The site on ribosomal-protein-alanine N-acetyltransferase, here from an unclassified Hyphomicrobiales bacterium, posed a problem of mixed chemistry. Small nonpolar patches lay among glutamates, arginines, serines and exposed backbone, so a binder had to cover the greasy parts while offering partners to the polar groups it took out of water.

Target sequence: MRPWRRRAILLRDLRAEDAPALARLHGLAFHRGWGEDEFEQLLAASSSLGEAASFSRGGGLQGFVLSRIAGVEAEILSIVVDPPARRQGVARSLLSRHLDRLRERGVREVFLEVDEGNQPALAFYETFGLKTVGRRRGYYPRSSGGRGGALVLRCDLDG

Starting design, a 71-residue minibinder: DDDDSEEFYKILQSLINEIYELAVKRGDSNAKTIRKSLQEFAEEVKKSDSPYYRRRTLSFMYRILRRIRSR

A model of the two together, with the target as the first chain:
């Protein structure tokens, strides 16, 4: 089999010991990534829900999704895929499974914030039925010291 | 700055109480669950030195409040 054939994507629950890997991946994706301590706290919270993706059992973490839940509402805090693993369906598998798990937890509405300039992410979220419901100015820091705008997206999980 | 962190934490606590009281008034069966989750968020923010995380948390709480107000 050629190594570039579509790989099986294995999903599992995030665990506290994943915090270093989450911090690494988050730091690659964002200008000011969250640290291990922040991920340890989030992973310990009963209101958190998250999944990790890998290409093999026991293999390295290729991506993750993490949300926090308050009643029937949840916020996706982060969804990140390791750059070499991108464009292989990892983010789609993560988000698809994650929305199912949020629904199983009784969540009816899911929110996320995304940099308004991140067109690939916006296009991706649109395929899941996430729709813009708000805008916030000056919420995303920039390397120049200014702040860019964010879009607030919503997905209704309740039929 | 510790003073800014304590003031922000007090703002979150006040908002949590407002959300809880409104949820109870509206007969929302999730009122206690919501309060418990939001309290976890506030504790996480208290331990974090991330202004970005603070703003995300505040935004989410206001969104919940608006949803409860509008039904």
């Amino acid at each position: 089999m050629r190594p570039w054939r579509r790989r099986a994507i294995l999903l599992r629950d995030l665990r506290a010991e994943d915090a270093p890997a989450l911090a690494r991946l988050h730091g690659l994706a964002f200008h000011r990534g969250w640290g291990e301590d922040e991920f340890e706290q989030l992973l310990a919270a009963s209101s958190s829900l998250g999944e990790a993706a890998s290409f093999s059992r026991g293999g390295g973490l290729q991506g993750f999704v993490l949300s926090r839940i308050a009643g029937v509402e949840a916020e996706i805090l982060s969804i990140v895929v390791d750059p070499p693993a991108r464009r292989q369906g990892v983010a789609r598998s993560l988000l698809s499974r994650h929305l199912d798990r949020l629904r199983e937890r009784g969540v009816r509405e899911v929110f996320l914030e995304v940099d308004e300039g991140n067109q690939p992410a916006l296009a991706f979220y649109e395929t899941f039925g996430l729709k813009t419901v708000g805008r916030r100015r000056g919420y995303y820091p920039r390397s120049s010291g200014g702040r860019g705008g964010a879009l607030v997206l919503r997905c209704d999980l309740d039929g | 700055d510790d003073d800014d962190s304590e003031e922000f934490y007090k703002i979150l606590q006040s908002l949590i109480n407002e959300i809880y009281e409104l949820a109870v008034k509206r007969g929302d069966s999730n009122a206690k669950t919501i309060r418990k989750s939001l309290q976890e968020f506030a504790e996480e923010v208290k331990k974090s030195d991330s202004p970005y995380y603070r703003r995300r948390t505040l935004s989410f709480m206001y969104r919940i409040l608006r949803r409860i107000r509008s039904r």

Every structure and every effect on binding described here was computed, and none was measured.

The starting design approached mainly with its second and third helices. On helix 2, S37 and E40 hydrogen-bonded to the target backbone, while F41 lay against target R68 and A70. On helix 3, R56 and R67 paired with target E75 and E73, respectively, T57 hydrogen-bonded to target R68, and F60 covered the strands around target A70 and A74. All mutations below were in the binder, each made on the best design so far and compared with it.

## Trial 1: S59R

S59R left predicted binding essentially unchanged and was not kept. The serine, on helix 3, had hydrogen-bonded to target R136. Arginine formed a salt bridge with target E113, but it also brought its positive charge up against that of R136. Attraction and repulsion may have roughly cancelled.

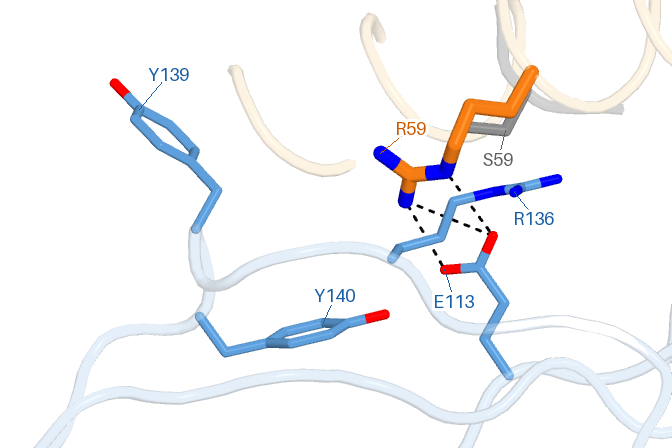
S59R near target E113 and R136, with the old side chain in gray, the new one in orange and target residues in blue. The close-ups each come from a single predicted structure, whose polar contacts are dashed; the description keeps to bonds found in a majority of the models.

## Trial 2: F60H

F60H was strongly disfavored by the calculation. The phenylalanine had spread across target A70, E73, A74 and E75. The histidine variant could not be placed reliably, so its contacts were unknown. A smaller, more polar ring was probably a poor cover for alanines and the aliphatic parts of glutamates.

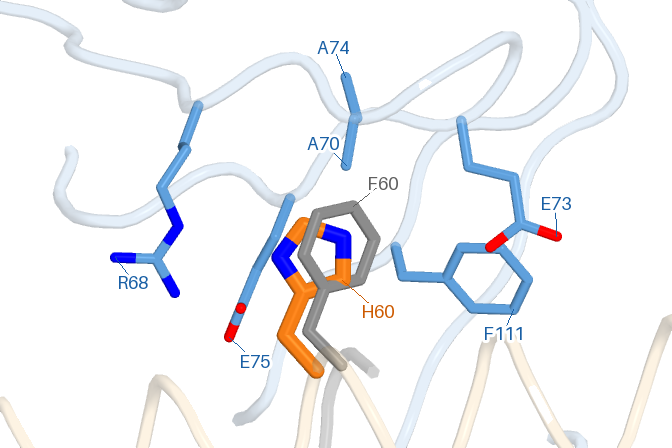
F60H with target A70, E73, A74 and E75.

## Trial 3: S59T

With S59T, predicted binding was improved, and this became the best design so far. Threonine gave up the serine's hydrogen bond and only grazed target E113 and R136. Elsewhere, binder E40 settled against target S46, binder E44 and the backbone of E43 engaged target Q41, and binder R63 no longer sat near the like charge of target R136. The benefit may therefore have come from a small shift in how the helices docked. The following trials all carried T59.

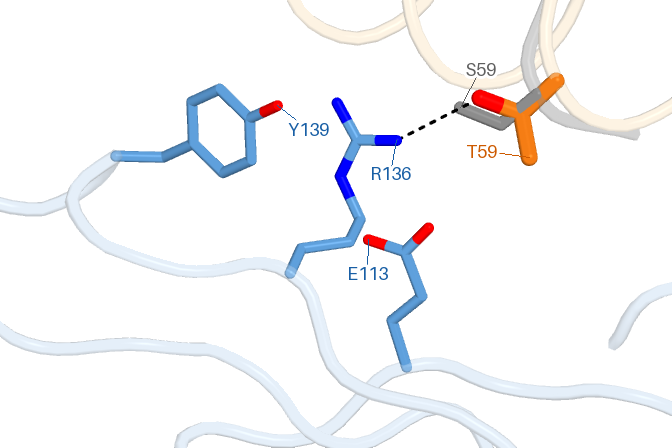
S59T beside target E113, R136 and Y139.

## Trial 4: T57V

T57V was expected to hurt binding badly. Valine has nearly the shape of threonine, with a methyl in place of the hydroxyl. The hydrogen bond from this helix 3 position to target R68 gave way to a glancing contact, and the helix 2 contacts just gained also disappeared. The near match in shape suggested that the hydroxyl mattered, as a partner for the arginine.

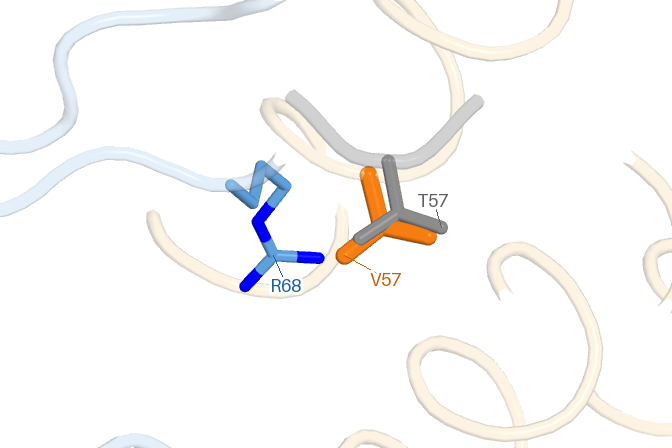
T57V next to target R68.

## Trial 5: Y52L

Y52L reduced predicted binding. In the best design so far, this tyrosine near the start of helix 3 had no persistent contact with the target, and leucine only brushed target W34. The contacts at this position did not explain the loss.

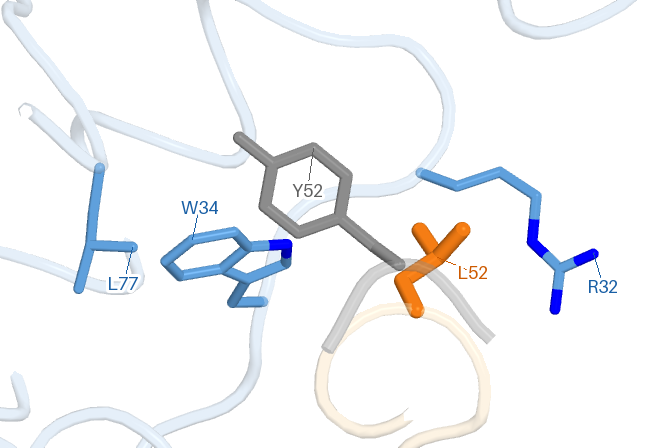
Y52L with target R32, W34 and L77.

## Trial 6: F41L

Predicted binding was sharply reduced by F41L. Phenylalanine had spanned target R68 and A70, whereas leucine reached only R68. Along the same helix, binder S37 lost its hydrogen bond to the backbone of target I69, and binder E40 lost its packing against target A45 and S46. The broad, flat ring probably helped seat this whole stretch of helix 2.

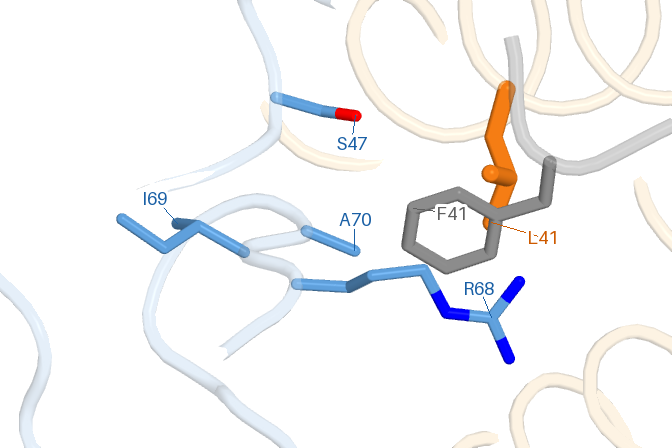
F41L near target R68, I69 and A70.

## Trial 7: S37D

The calculation strongly disfavored S37D. Serine had rested against target A70 and hydrogen-bonded to the backbone of target I69. Aspartate touched target S47, I69 and A70 and bonded instead to the backbone of target G71, which binder N30 no longer contacted. New interactions elsewhere, including a salt bridge from binder R56 to target E113, did not compensate. Stripping water from a carboxylate in such close quarters may have been too costly.

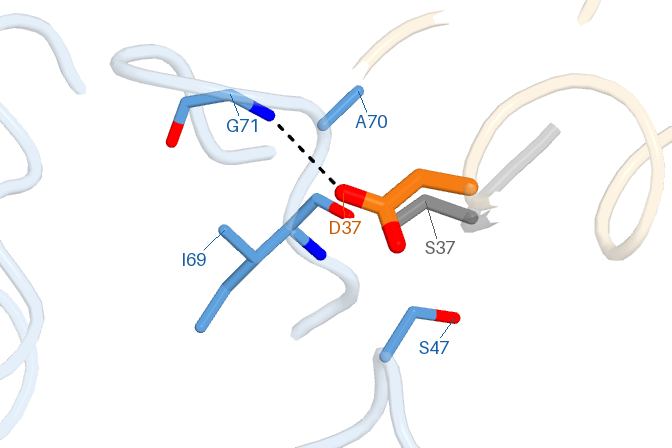
S37D among target S47, I69, A70 and G71.

## Trial 8: R56K

R56K was expected to hurt. The arginine on helix 3 had formed a salt bridge with target E75, hydrogen-bonded to the backbone of target I76 and leaned on target E113. Lysine lay against target E75 and L77 but made neither polar interaction. Positive charge alone seemed insufficient, perhaps because the forked guanidinium can serve separate acceptors that a lysine amine cannot span.

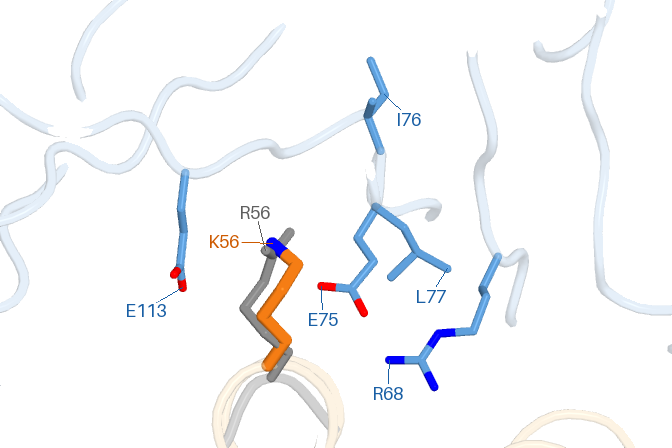
R56K with target E75, I76, L77 and E113.

## Trial 9: E43L

After E43L, predicted binding was about the same, and the glutamate was retained. This helix 2 residue had reached target Q41 through its backbone, while leucine made no lasting target contact. A contact between binder K47 and target D37 also vanished, so neither interaction appeared to contribute much.

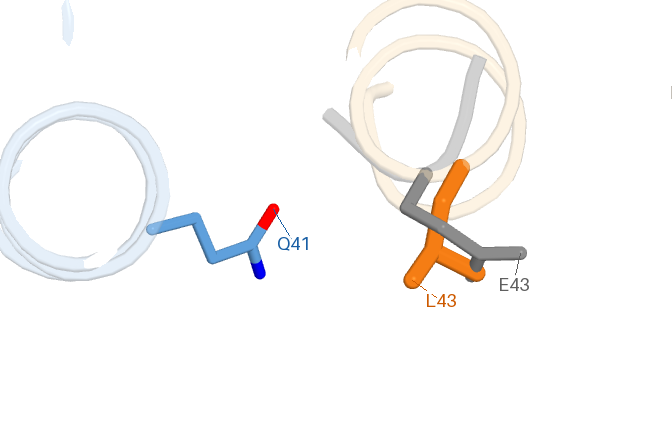
E43L beside target Q41.

## Trial 10: L38V

L38V was disfavored by the calculation. Leucine had just skimmed target A70, and valine lost even that, while binder E44 came away from target Q41. Such a light touch hardly explained the result. Valine is shorter and less suited to a helix, so it may have disturbed helix 2 or its packing within the binder.

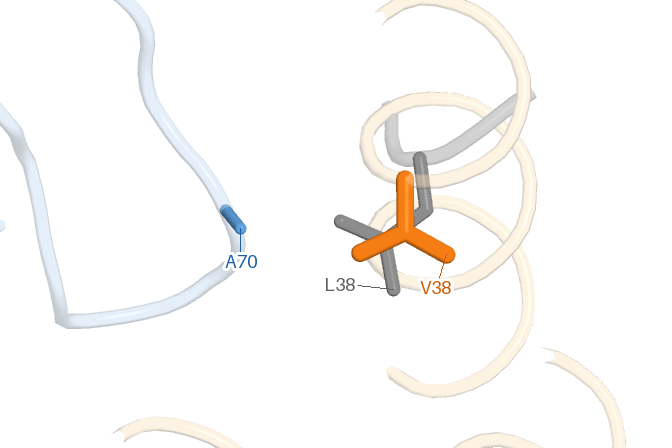
L38V near target A70.

## Trial 11: R56Q

R56Q lowered predicted binding. Glutamine stayed against target E75, but lacked the arginine's salt bridge and its hydrogen bond to the backbone of target I76. Binder R63 paired with target E75 instead, without making up the difference. Together with the lysine result, this pointed to a need for arginine's reach and hydrogen-bonding geometry.

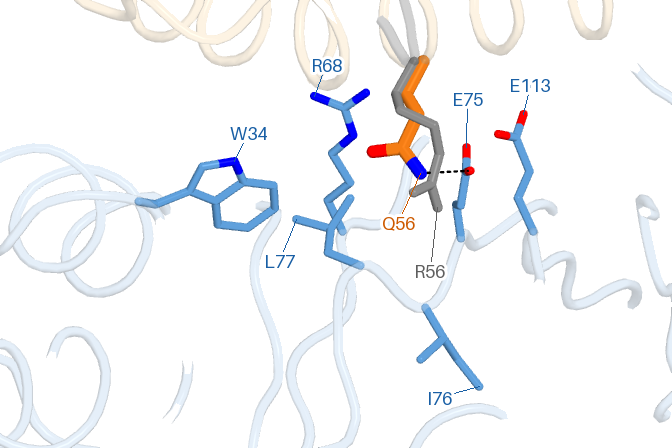
R56Q with target E75, I76 and E113.

## Trial 12: S48G

S48G greatly reduced predicted binding. This serine sat in the binder loop between helices 2 and 3, where it only lightly met target E38 in the best design so far. Glycine made no consistent contact, and binder N30 and E40 lost packing against target G71 and S46, respectively. The direct loss seemed too small for the effect. Glycine's flexibility may have loosened the connection that positioned the two helices.

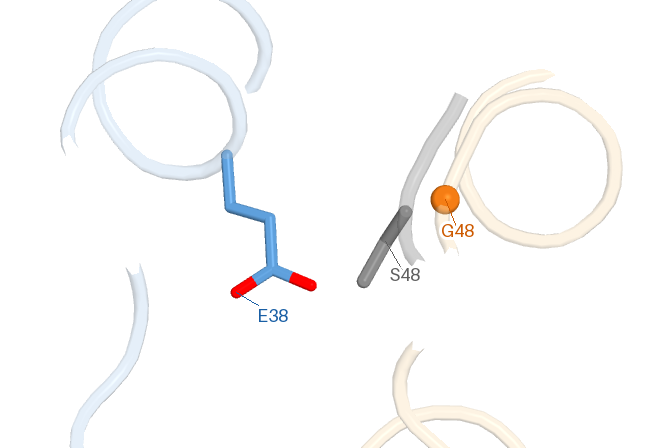
Binder mutation S48G near target E38.

## Trial 13: E40D

The calculation disfavored E40D. From helix 2, the glutamate had nestled against target A45 and S46 and hydrogen-bonded to both the backbone and side chains of target S46 and S47. Aspartate kept the charge but scarcely reached these residues. Being one methylene shorter apparently left its carboxylate outside this cradle of hydrogen-bond donors.

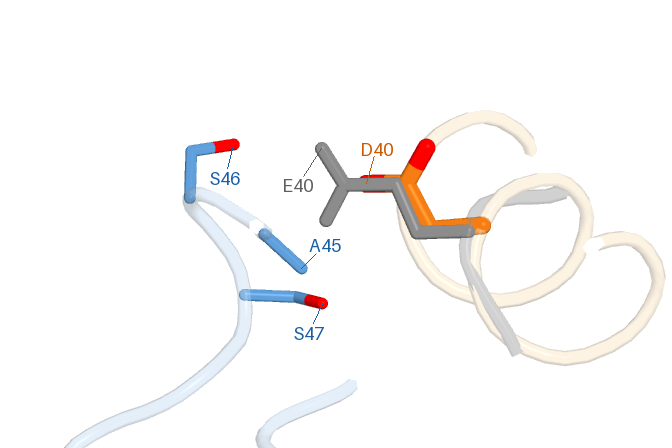
E40D alongside target A45, S46 and S47.

## Trial 14: E43H

E43H was expected neither to help nor to hurt appreciably, and it was set aside. Like leucine, histidine found no stable partner on the target, and the backbone hydrogen bond to target Q41 disappeared. Binder R55 also moved away from target R136. With acidic, aliphatic and aromatic side chains faring alike, position 43 looked tolerant.

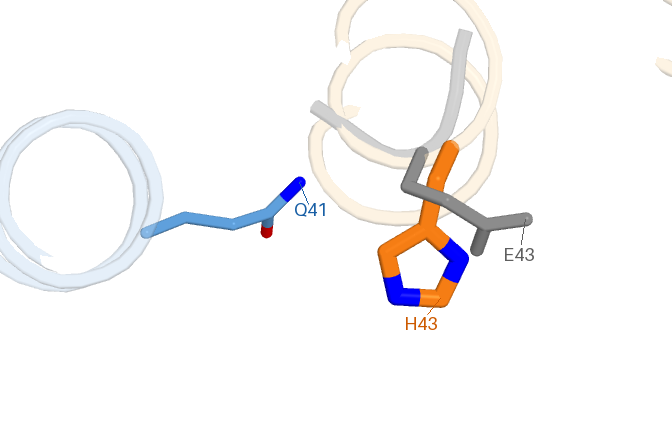
E43H next to target Q41.

## Trial 15: E40Y

With E40Y, predicted binding fell steeply. Tyrosine kept contact with target A45 but made none of the glutamate's hydrogen bonds to target S46 and S47. Its neighbor, binder F41, also slid from target A70 toward S47. The bulky ring probably both left the donors unpaired and displaced nearby packing, which would explain why it fared worse than aspartate.

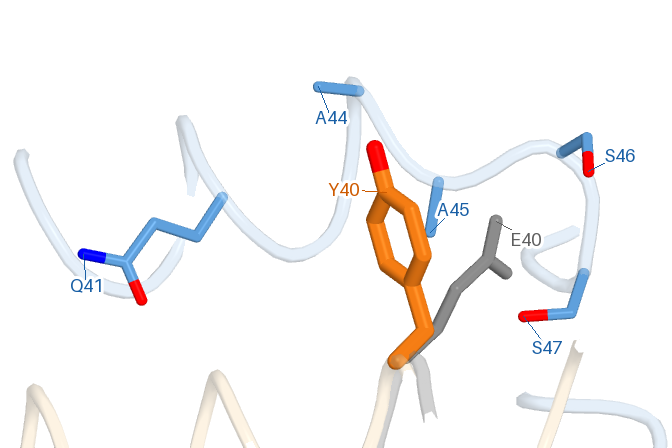
E40Y with target A45, S46 and S47.

## Trial 16: N30Q

N30Q was heavily disfavored by the calculation. The asparagine, in the binder loop before helix 2, had fitted against target G71. Glutamine carried the same amide one methylene farther out and met target V72 instead. A close fit to the glycine turn may have mattered, although this shift did not readily account for so large a penalty.

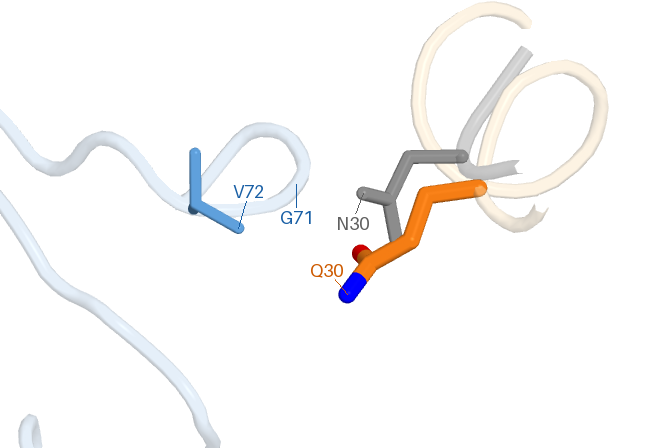
N30Q beside target G71 and V72.

## Trial 17: F41G

F41G was expected to hurt severely. Removing the side chain abolished its packing against target R68 and A70, and a new salt bridge between binder R67 and target E109 did not offset this. Glycine may also have weakened helix 2, but since helix-friendly leucine had also fared very poorly, the missing ring was the likelier common cause.

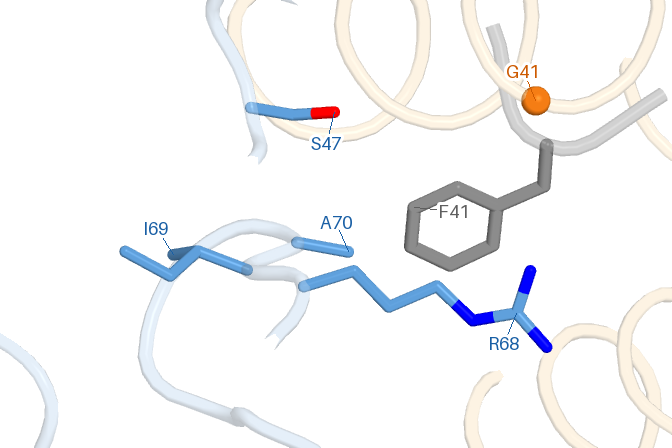
F41G with target S47, R68, I69 and A70.

## Trial 18: Y53L

Y53L improved predicted binding and was kept. The tyrosine, early in helix 3, had rested against target W34, whereas leucine made only marginal contact with target R68. That exchange alone did not explain the gain. In the resulting model, however, binder Y52 lay against target W34, binder E44 formed a salt bridge with target R68, and binder R55 paired with target E113. The smaller side chain may have given its neighbors room to settle.

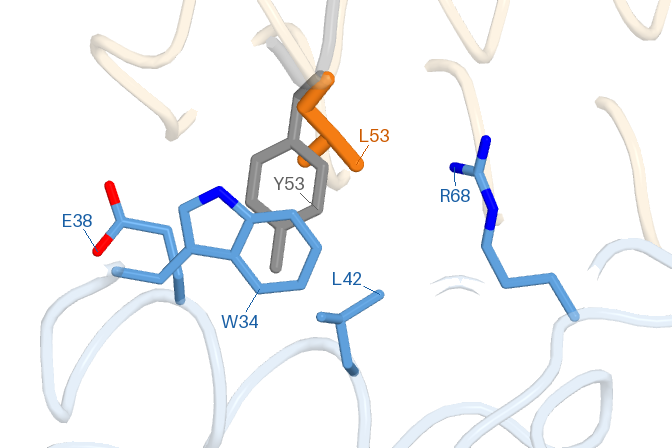
Y53L among target W34, E38, L42 and R68.

## The final design

The best design overall was S59T/Y53L. The calculation favored it over the start and modelled its interface with confidence.

Final sequence: DDDDSEEFYKILQSLINEIYELAVKRGDSNAKTIRKSLQEFAEEVKKSDSPYLRRRTLTFMYRILRRIRSR

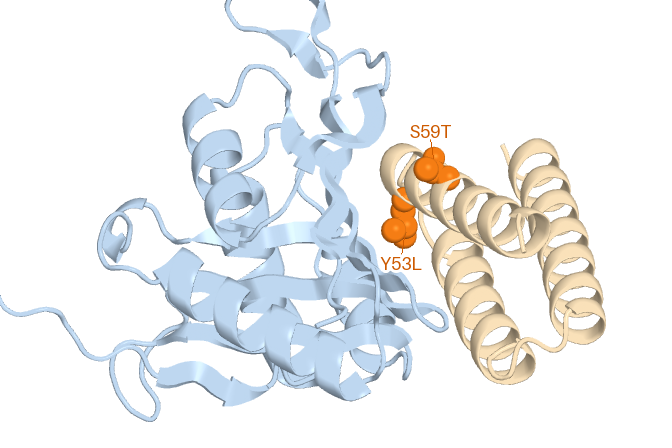
The final complex, with the target in pale blue, the binder in pale orange and the side chains changed by S59T/Y53L as orange spheres.

## What this target wants from a binder

The predictions favored a pair of phenylalanines, binder F41 and F60, over the strands around target A70, surrounded by polar side chains of particular length and shape. On helix 2, these were a small serine at 37 for the backbone of target I69 and a full-length glutamate at 40 for target S46 and S47. On helix 3, they were an arginine at 56 for target E75 and the I76 backbone, and a threonine hydroxyl at 57 for target R68.

The predicted gains came from threonine at 59 and leucine at 53, both of which hardly contacted the target and probably acted through their neighbors. Binder position 43 accepted both replacements tried. Sparse contact did not make a position free, however, since the calculation also preferred to keep binder N30, L38, S48 and Y52.

The changes to avoid, on these predictions, were shrinking either phenylalanine, putting a carboxylate at 37 or a bulky ring at 40, and placing glycine at 48 in the connecting loop. Even conservative swaps such as E40D, R56K and T57V were disfavored, suggesting that this surface asks for well-placed hydrogen bonds as well as suitable charge and size.